# Designing a minibinder for a LytTR family regulator

The target is a LytTR family transcriptional regulator from Runella, possibly a single domain of it.

Target sequence: MNTQPLLTSFPASSGTHSNNSIIIPNGTRQIVIPMSQLVCMEGSGNYAYIYTSDGRRYLVSKTLKSYADILDKTVFLRVHKSWIINLAFLQDYCEDDRSLRLQGGREIAISRRRIREVCPVLRRVA

Starting binder sequence: PEEEEEASFEMIGMSIEEFRRGMERFRRVLLRRLRGEDRERAERELRRDFPRIEREFLEERRRREAAQ

Predicted structure:
Amino acid sequence: MNTQPLLTSFPASSGTHSNNSIIIPNGTRQIVIPMSQLVCMEGSGNYAYIYTSDGRRYLVSKTLKSYADILDKTVFLRVHKSWIINLAFLQDYCEDDRSLRLQGGREIAISRRRIREVCPVLRRVA
Amino acid sequence: PEEEEEASFEMIGMSIEEFRRGMERFRRVLLRRLRGEDRERAERELRRDFPRIEREFLEERRRREAAQ
């Protein structure tokens, strides 16, 4: 165990998310979200939601883009200007409807602009 | 001072008082980073969304209590 004190937070760079968790501040505490539990993220302009597999929802004061820049792109895919999904939770997709469904029943639209880069990835995973 | 300030808020397992304090802290942190029209837009977004988020919190509490 490293006994030296460290800074209270990691930068938003690759070092913060190089392991299997996202760490977000919550008052004087930190919330640790394992990547394996992160189902999807939803952008809402200046803030975002994180949805986890245990049914919890978190509001975070960062944009979806800031997370898209640091998340592992082999695991997470941005499918819409407002949505990033974890590919491990993909249940099915319909290319004609430009939509996908995640485990738990959430249905998410795929951006028209992104369909050509998104659907080949969904096809390989499915 | 290169660190970006961030707040987060979990919606499960807290009292109404804790929930409201958390929402107010989240609002303060978010708005402090924004200026001008961006701040005004974010303020409108929060005013629109926070009542719905609070209703969802209260409904979940009722559901949990009724299941006992």
């Amino acid at each position: 165990m490293n006994t030296q004190p460290l800074l209270t937070s990691f930068p938003a760079s690759s070092g913060t998310h190089s392991n299997n968790s996202i760490i977000i501040p919550n008052g004087t505490r930190q919330i640790v979200i394992p990547m394996s539990q992160l189902v999807c993220m939803e952008g809402s302009g200046n803030y975002a939601y994180i949805y986890t597999s245990d049914g919890r929802r978190y509001l975070v004061s960062k944009t979806l883009k800031s997370y898209a820049d640091i998340l592992d792109k082999t695991v997470f895919l941005r499918v819409h200007k407002s949505w990033i999904i974890n590919l491990a939770f993909l249940q099915d997709y319909c290319e004609d409807d430009r939509s996908l469904r995640l485990q738990g029943g959430r249905e998410i639209a795929i951006s028209r602009r992104r369909i050509r880069e998104v659907c080949p990835v969904l096809r390989r995973v499915a | 001072p290169e660190e970006e300030e961030e707040a987060s808020f979990e919606m499960i397992g807290m009292s109404i008082e804790e929930f409201r304090r958390g929402m107010e802290r989240f609002r303060r942190v978010l708005l402090r980073r924004l200026r001008g029209e961006d701040r005004e837009r974010a303020e409108r977004e929060l005013r629109r969304d926070f009542p719905r988020i609070e209703r969802e919190f209260l409904e979940e509490r009722r559901r949990r209590e009724a299941a006992q």

Every structure and outcome here is a computed prediction, and none rests on a binding measurement.

Design 1. F26L/E54R is made on the starting binder, the first reference. Phe26, in the binder's first helix, rests against the target's Tyr47, Leu59, Val60 and Ser61, while Glu54, in the second helix, has no lasting target contact. The design comes out behind in the prediction. Leu26 keeps these neighbors except Tyr47, and Arg54 finds no partner. Branched leucine may fit the site less well, but the charge reversal at position 54 could also contribute.

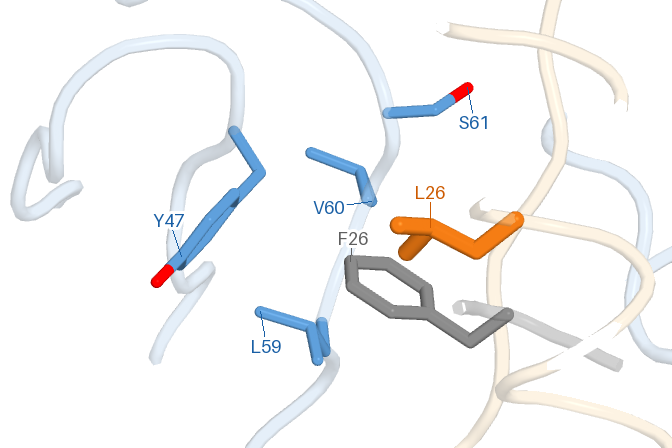
F26L beside the target's Tyr47, Leu59, Val60 and Ser61, with the old side chain gray, the new one orange and target residues blue. These views use one predicted model apiece and draw its polar contacts as dashes; the discussion ignores those that don't recur across predictions.

Design 2. E4D/M11A changes two binder loop residues. Glu4 only grazes the target's Lys62, whereas Met11 lies against the target's Arg57 and shares a backbone hydrogen bond with it. In the prediction, this pair comes out behind the reference. Neither new residue holds a steady contact. Alanine could still make the backbone bond, so its loss suggests that the long methionine side chain helps keep this loop in place.

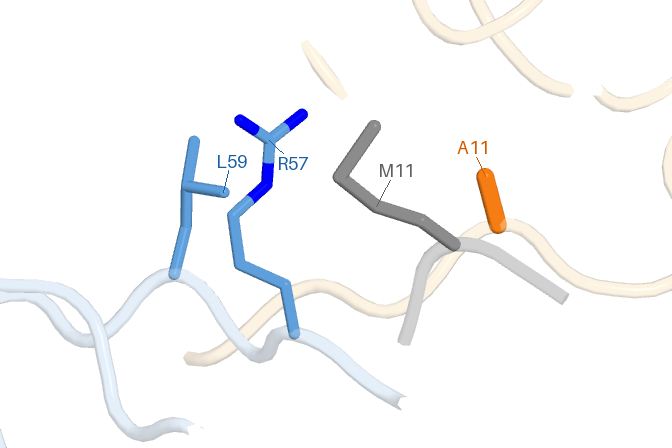
M11A near the target's Arg57 and Leu59.

Design 3. I12D/A42E introduces two acids. The binder's Ile12, in a loop, leans on the target's Arg56, and Ala42, in the second helix, touches the target's Asn46. This design comes out ahead in the prediction and becomes the reference. Asp12 forms a salt bridge with the target's Arg57, and Glu42 hydrogen-bonds to Asn46. Both mutations give a polar target residue a complementary partner, which plausibly explains the gain, though this comparison cannot divide the credit.

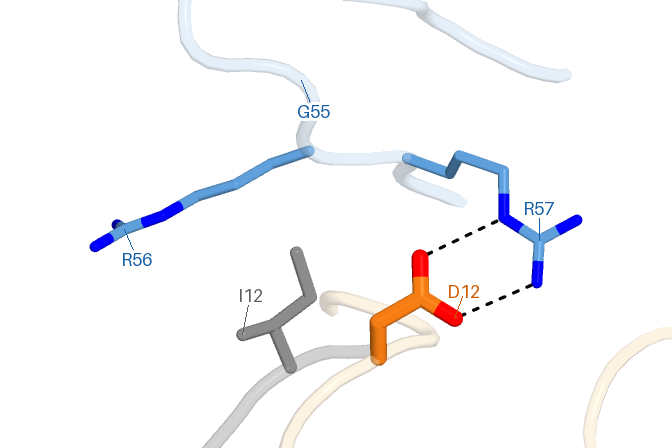
I12D beside the target's Gly55, Arg56 and Arg57.

Design 4. A7Y/E10F places aromatic rings in and beside the binder's short strand. Ala7 hydrogen-bonds through its backbone to the target's Ser61. Glu10 lies along the target's Arg56 and Tyr58 and forms a salt bridge with the arginine. The prediction puts the pair behind. Tyr7 keeps the backbone bonds and reaches the target's Asn26 and Gly27, but Phe10 retains only Tyr58, and the binder's Asp12 loses its salt bridge. The added ring contacts probably do not make up for the lost charge pairing.

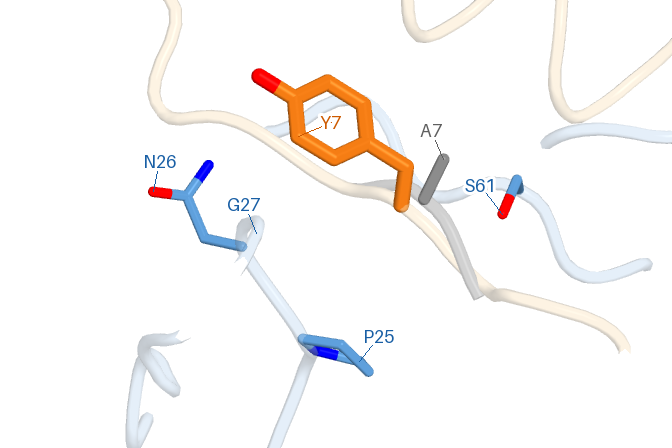
A7Y with the target's Pro25, Asn26, Gly27 and Ser61.

Design 5. E10Q/F57Y removes the charge with which the binder's Glu10 pairs with the target's Arg56. It also adds a hydroxyl to the binder's Phe57, a second-helix residue that just brushes the target's Arg57. The result is far behind in the prediction. Gln10 still lies against Arg56 and Tyr58 but cannot form the salt bridge, and Tyr57 has no stable contact. The binder's Asp12 again loses its bridge to Arg57, although Glu56 gains one. Shape alone seems insufficient at position 10, with the caveat that F57Y may share the blame.

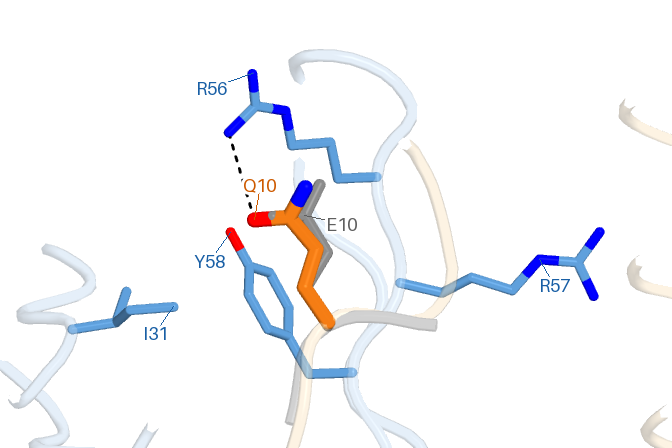
E10Q among the target's Ile31, Arg56, Arg57 and Tyr58.

Design 6. F9P/F26L alters the binder's strand and first helix. Phe9 touches the target's Leu59 and pairs with its backbone, and Phe26 covers the target's Tyr47, Leu59, Val60 and Ser61. The design comes out far behind in the prediction. The binder can no longer be placed with confidence, so no new contacts can be described. Proline lacks the amide hydrogen used in strand pairing, making it the likely culprit, but F26L may add to the damage.

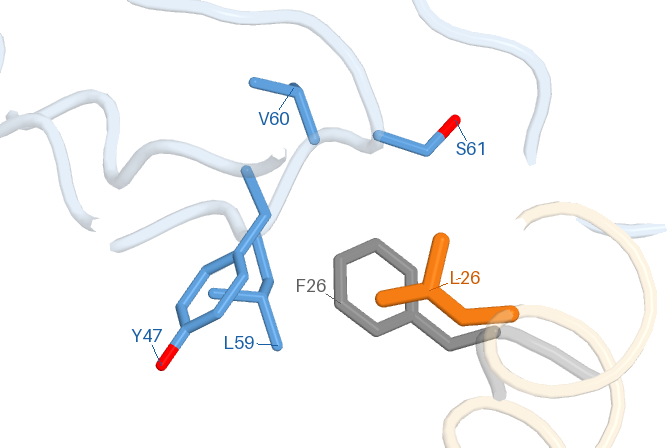
F26L near the target's Tyr47, Leu59, Val60 and Ser61, with the variant laid onto the earlier design's pose.

Design 7. F26M, on its own, replaces the binder ring that sits on the target's Tyr47, Leu59, Val60 and Ser61. It comes out ahead in the prediction and is carried forward in the reference. Met26 touches Leu59, Val60 and Ser61 but not Tyr47, just as Leu26 does in design 1. Losing Tyr47 here is therefore tolerable, and the contacts do not explain the gain. A flexible, unbranched side chain may simply settle more easily on this surface.

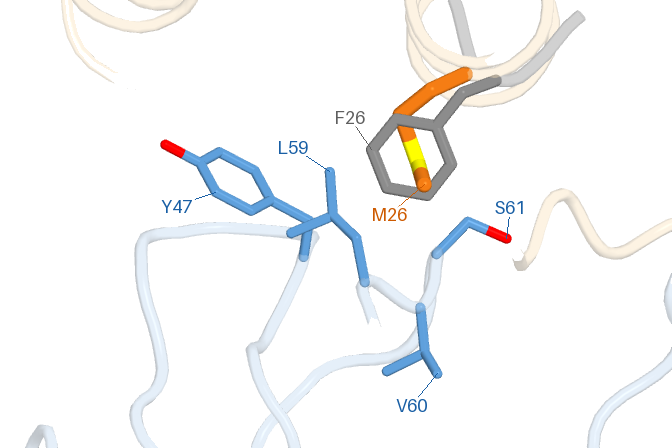
F26M beside the target's Tyr47, Leu59, Val60 and Ser61.

Design 8. V29P changes a residue in the binder's first helix that has only glancing contact with the target's Ser61. The prediction leaves it far behind the reference. Pro29 makes no steady contact, and its neighbors suffer too: Met26 loses the target's Val60, Leu30 loses Asn46, and Arg33 loses its hydrogen bond to the Ser61 backbone. Proline probably distorts the helix that presents these side chains, which shows how a residue with little contact can still matter.

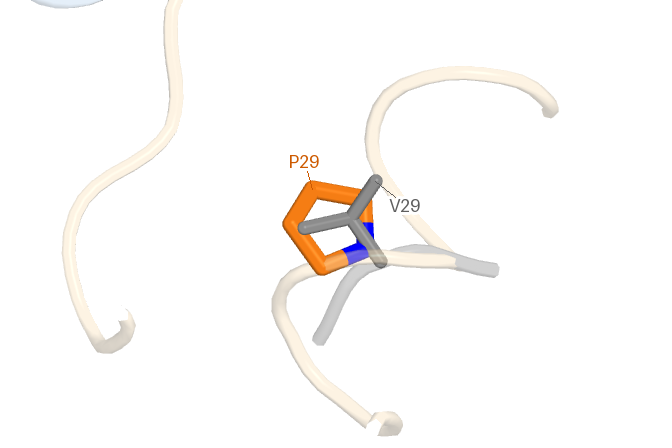
V29P, with the old binder laid onto the new pose and no target residue close enough to draw.

Design 9. A7S/E10D adds a hydroxyl to the binder's Ala7, whose backbone bonds to the target's Ser61, and shortens Glu10, which spans the target's Arg56 and Tyr58. These modest changes come out far behind in the prediction. Ser7 keeps the backbone bonds. Asp10 keeps the salt bridge and the Tyr58 contact but no longer lies along Arg56. Together with designs 4 and 5, this suggests that position 10 needs both the length and the charge of glutamate, although none of these designs changes it alone.

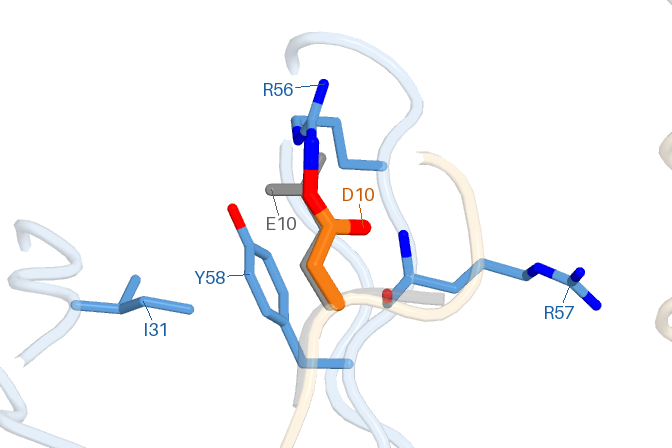
E10D among the target's Ile31, Arg56, Arg57 and Tyr58.

Design 10. L30N puts a small amide in the binder's first helix, where Leu30 nestles against the target's Asn46, Tyr47 and Ser61. In the prediction it comes out far behind. Asn30 only skims Tyr47 and Ser61, and the binder's Arg33 loses its hydrogen bonds to Ser61. Although these target residues carry polar groups, the site appears to need a nonpolar side chain, perhaps to cover the tyrosine ring.

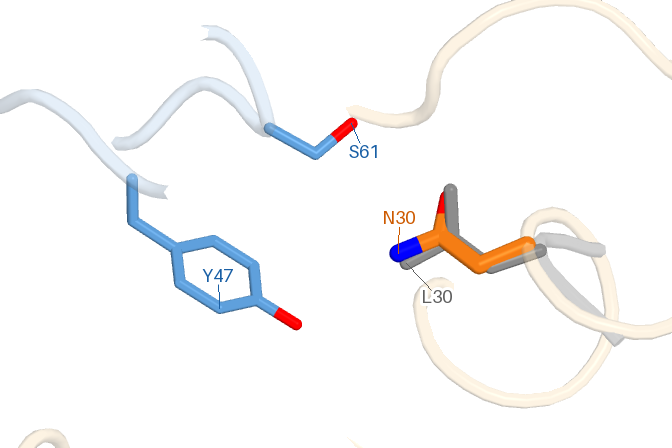
L30N near the target's Tyr47 and Ser61, with the old binder laid onto the new pose.

Design 11. E42P/R64Q changes two residues of the binder's second helix. Glu42 hydrogen-bonds to the target's Asn46, and Arg64 to the backbone of the target's Gly55. The pair ends up behind in the prediction. Pro42 makes only faint contact with Asn46, and Gln64 has no steady partner. Both hydrogen bonds are gone and proline may also strain the helix, so this design alone cannot identify the cause.

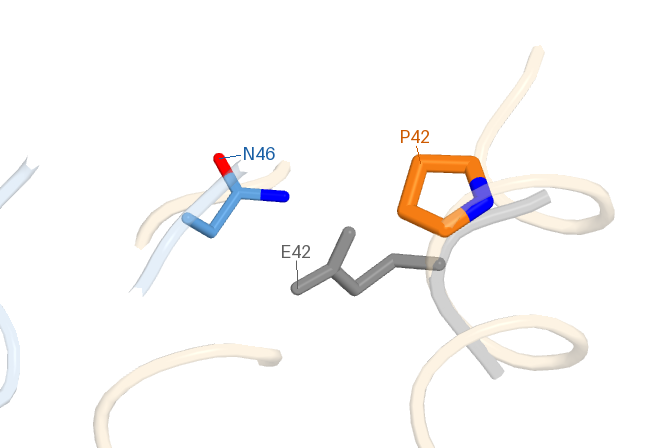
E42P beside the target's Asn46.

Design 12. E4D/R64G shortens the binder's Glu4, which now has no lasting target contact, and removes the Arg64 side chain that bonds to the target's Gly55 backbone. The design comes out about level in the prediction, and the reference stays. Neither new residue engages the target steadily. Unless their effects cancel, both mutations are tolerated, which points toward M11A as the problem in design 2 and E42P in design 11.

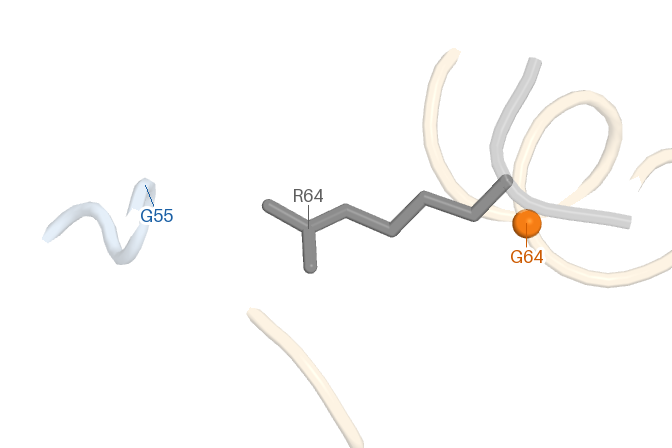
R64G near the target's Gly55.

Design 13. L30Q gives the binder a longer amide than asparagine where Leu30 meets the target's Asn46, Tyr47 and Ser61. The prediction places it far behind. Gln30 does reach Tyr47 and Ser61, and even hydrogen-bonds to the tyrosine, but it misses Asn46, and the binder's Arg33 comes away from Ser61. Since both amides fare poorly, leucine's nonpolar bulk seems to be worth more here than an added hydrogen bond.

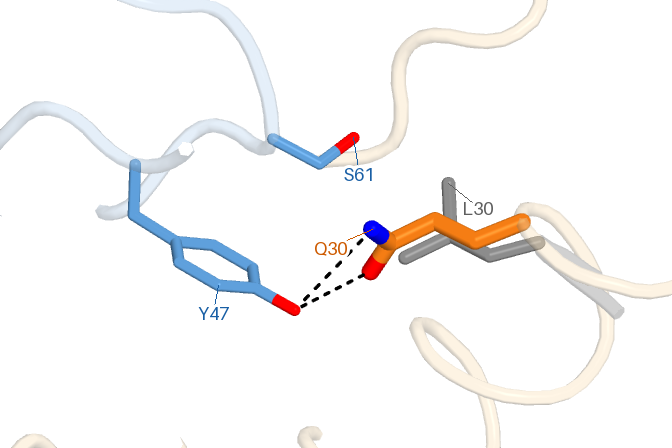
L30Q near the target's Tyr47 and Ser61, with the old binder laid onto the new pose.

Design 14. D12I restores the binder's original isoleucine in place of Asp12, which forms a salt bridge with the target's Arg57 and hydrogen-bonds to its backbone. The reversion comes out far behind in the prediction. Ile12 returns to the target's Arg56 and makes neither interaction. The binder's Glu56 picks up a salt bridge to Arg57, apparently a poor substitute. This single mutation isolates the value of Asp12 and suggests that it supplies at least part of the gain in design 3.

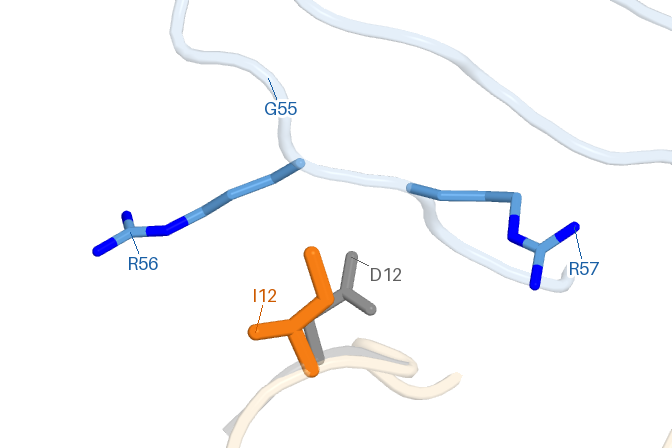
D12I beside the target's Gly55, Arg56 and Arg57.

Design 15. S8G/G22A removes one small binder side chain and adds another. Ser8, in the strand, sits against the target's Ile24, Pro25 and Val60, while Gly22, in the first helix, has no steady target contact. The pair comes out ahead in the prediction and becomes the reference. Gly8 makes a backbone hydrogen bond with Pro25, the binder's Met11 gains contact with the target's Tyr58, and Ala22 stays clear of the target. Glycine may let the strand seat more closely, and alanine may stabilize the helix, but the two effects cannot be separated.

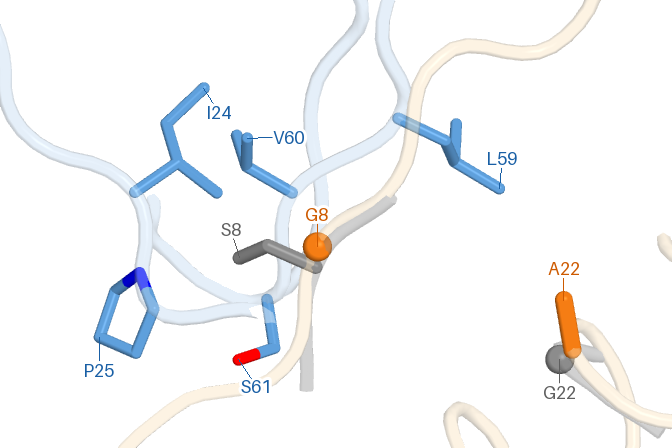
S8G/G22A with the target's Ile24, Pro25, Leu59, Val60 and Ser61.

Design 16. F9W enlarges the ring of the binder's Phe9, which rests on the target's Leu59 and pairs with its backbone. This design comes out behind in the prediction. Trp9 keeps the backbone bond but loses the side-chain contact. The binder's Glu6 also loses its salt bridge to the target's Lys62, and Arg33 loses contacts with Ser61. The larger ring probably cannot sit where phenylalanine does and shifts the binder slightly.

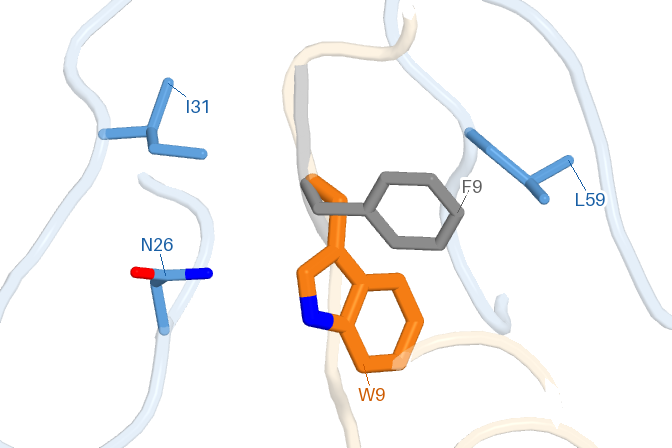
F9W near the target's Asn26, Ile31 and Leu59.

The best design overall is design 15, which carries S8G/I12D/G22A/F26M/A42E. It comes out far ahead of the starting binder in the prediction, with a confidently modelled interface.

Final binder sequence: PEEEEEAGFEMDGMSIEEFRRAMERMRRVLLRRLRGEDREREERELRRDFPRIEREFLEERRRREAAQ

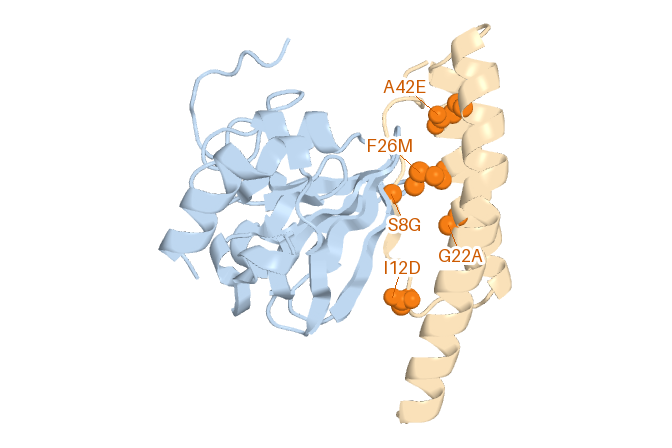
The whole final complex, with the target pale blue, the binder pale orange and the side chains that differ from the start as orange spheres.

Against this target, the predictions favor a binder strand and its flanking residues whose backbone pairs with the target's Pro25, Arg57, Leu59 and Ser61, through binder positions 8, 11, 9 and 7 respectively. Glycine at 8 does well in company with alanine at 22, phenylalanine is preferred to tryptophan at 9, and the long methionine at 11 appears worth keeping. The target's basic residues call for acids: aspartate at binder position 12 for Arg57, which has the most direct support, and probably glutamate at 10 for Arg56. The binder's Glu6 pairs with the target's Lys62, but its contribution is untested.

On the binder's first helix, the predictions favor flexible methionine at 26 over the target's Leu59, Val60 and Ser61, and nonpolar leucine at 30 against Asn46, Tyr47 and Ser61, with the binder's Arg33 bonding to that serine. From the second helix, Glu42 meets the target's Asn46, while Leu46, Asp49 and Ile53 surround the target's Tyr47, although none of these is tested alone. Binder positions 4 and 64 appear tolerant. The predictions disfavor proline in the strand or the contacting helices, amides at 30, and replacing the acids at 10 and 12, even when the substitute makes a contact of its own.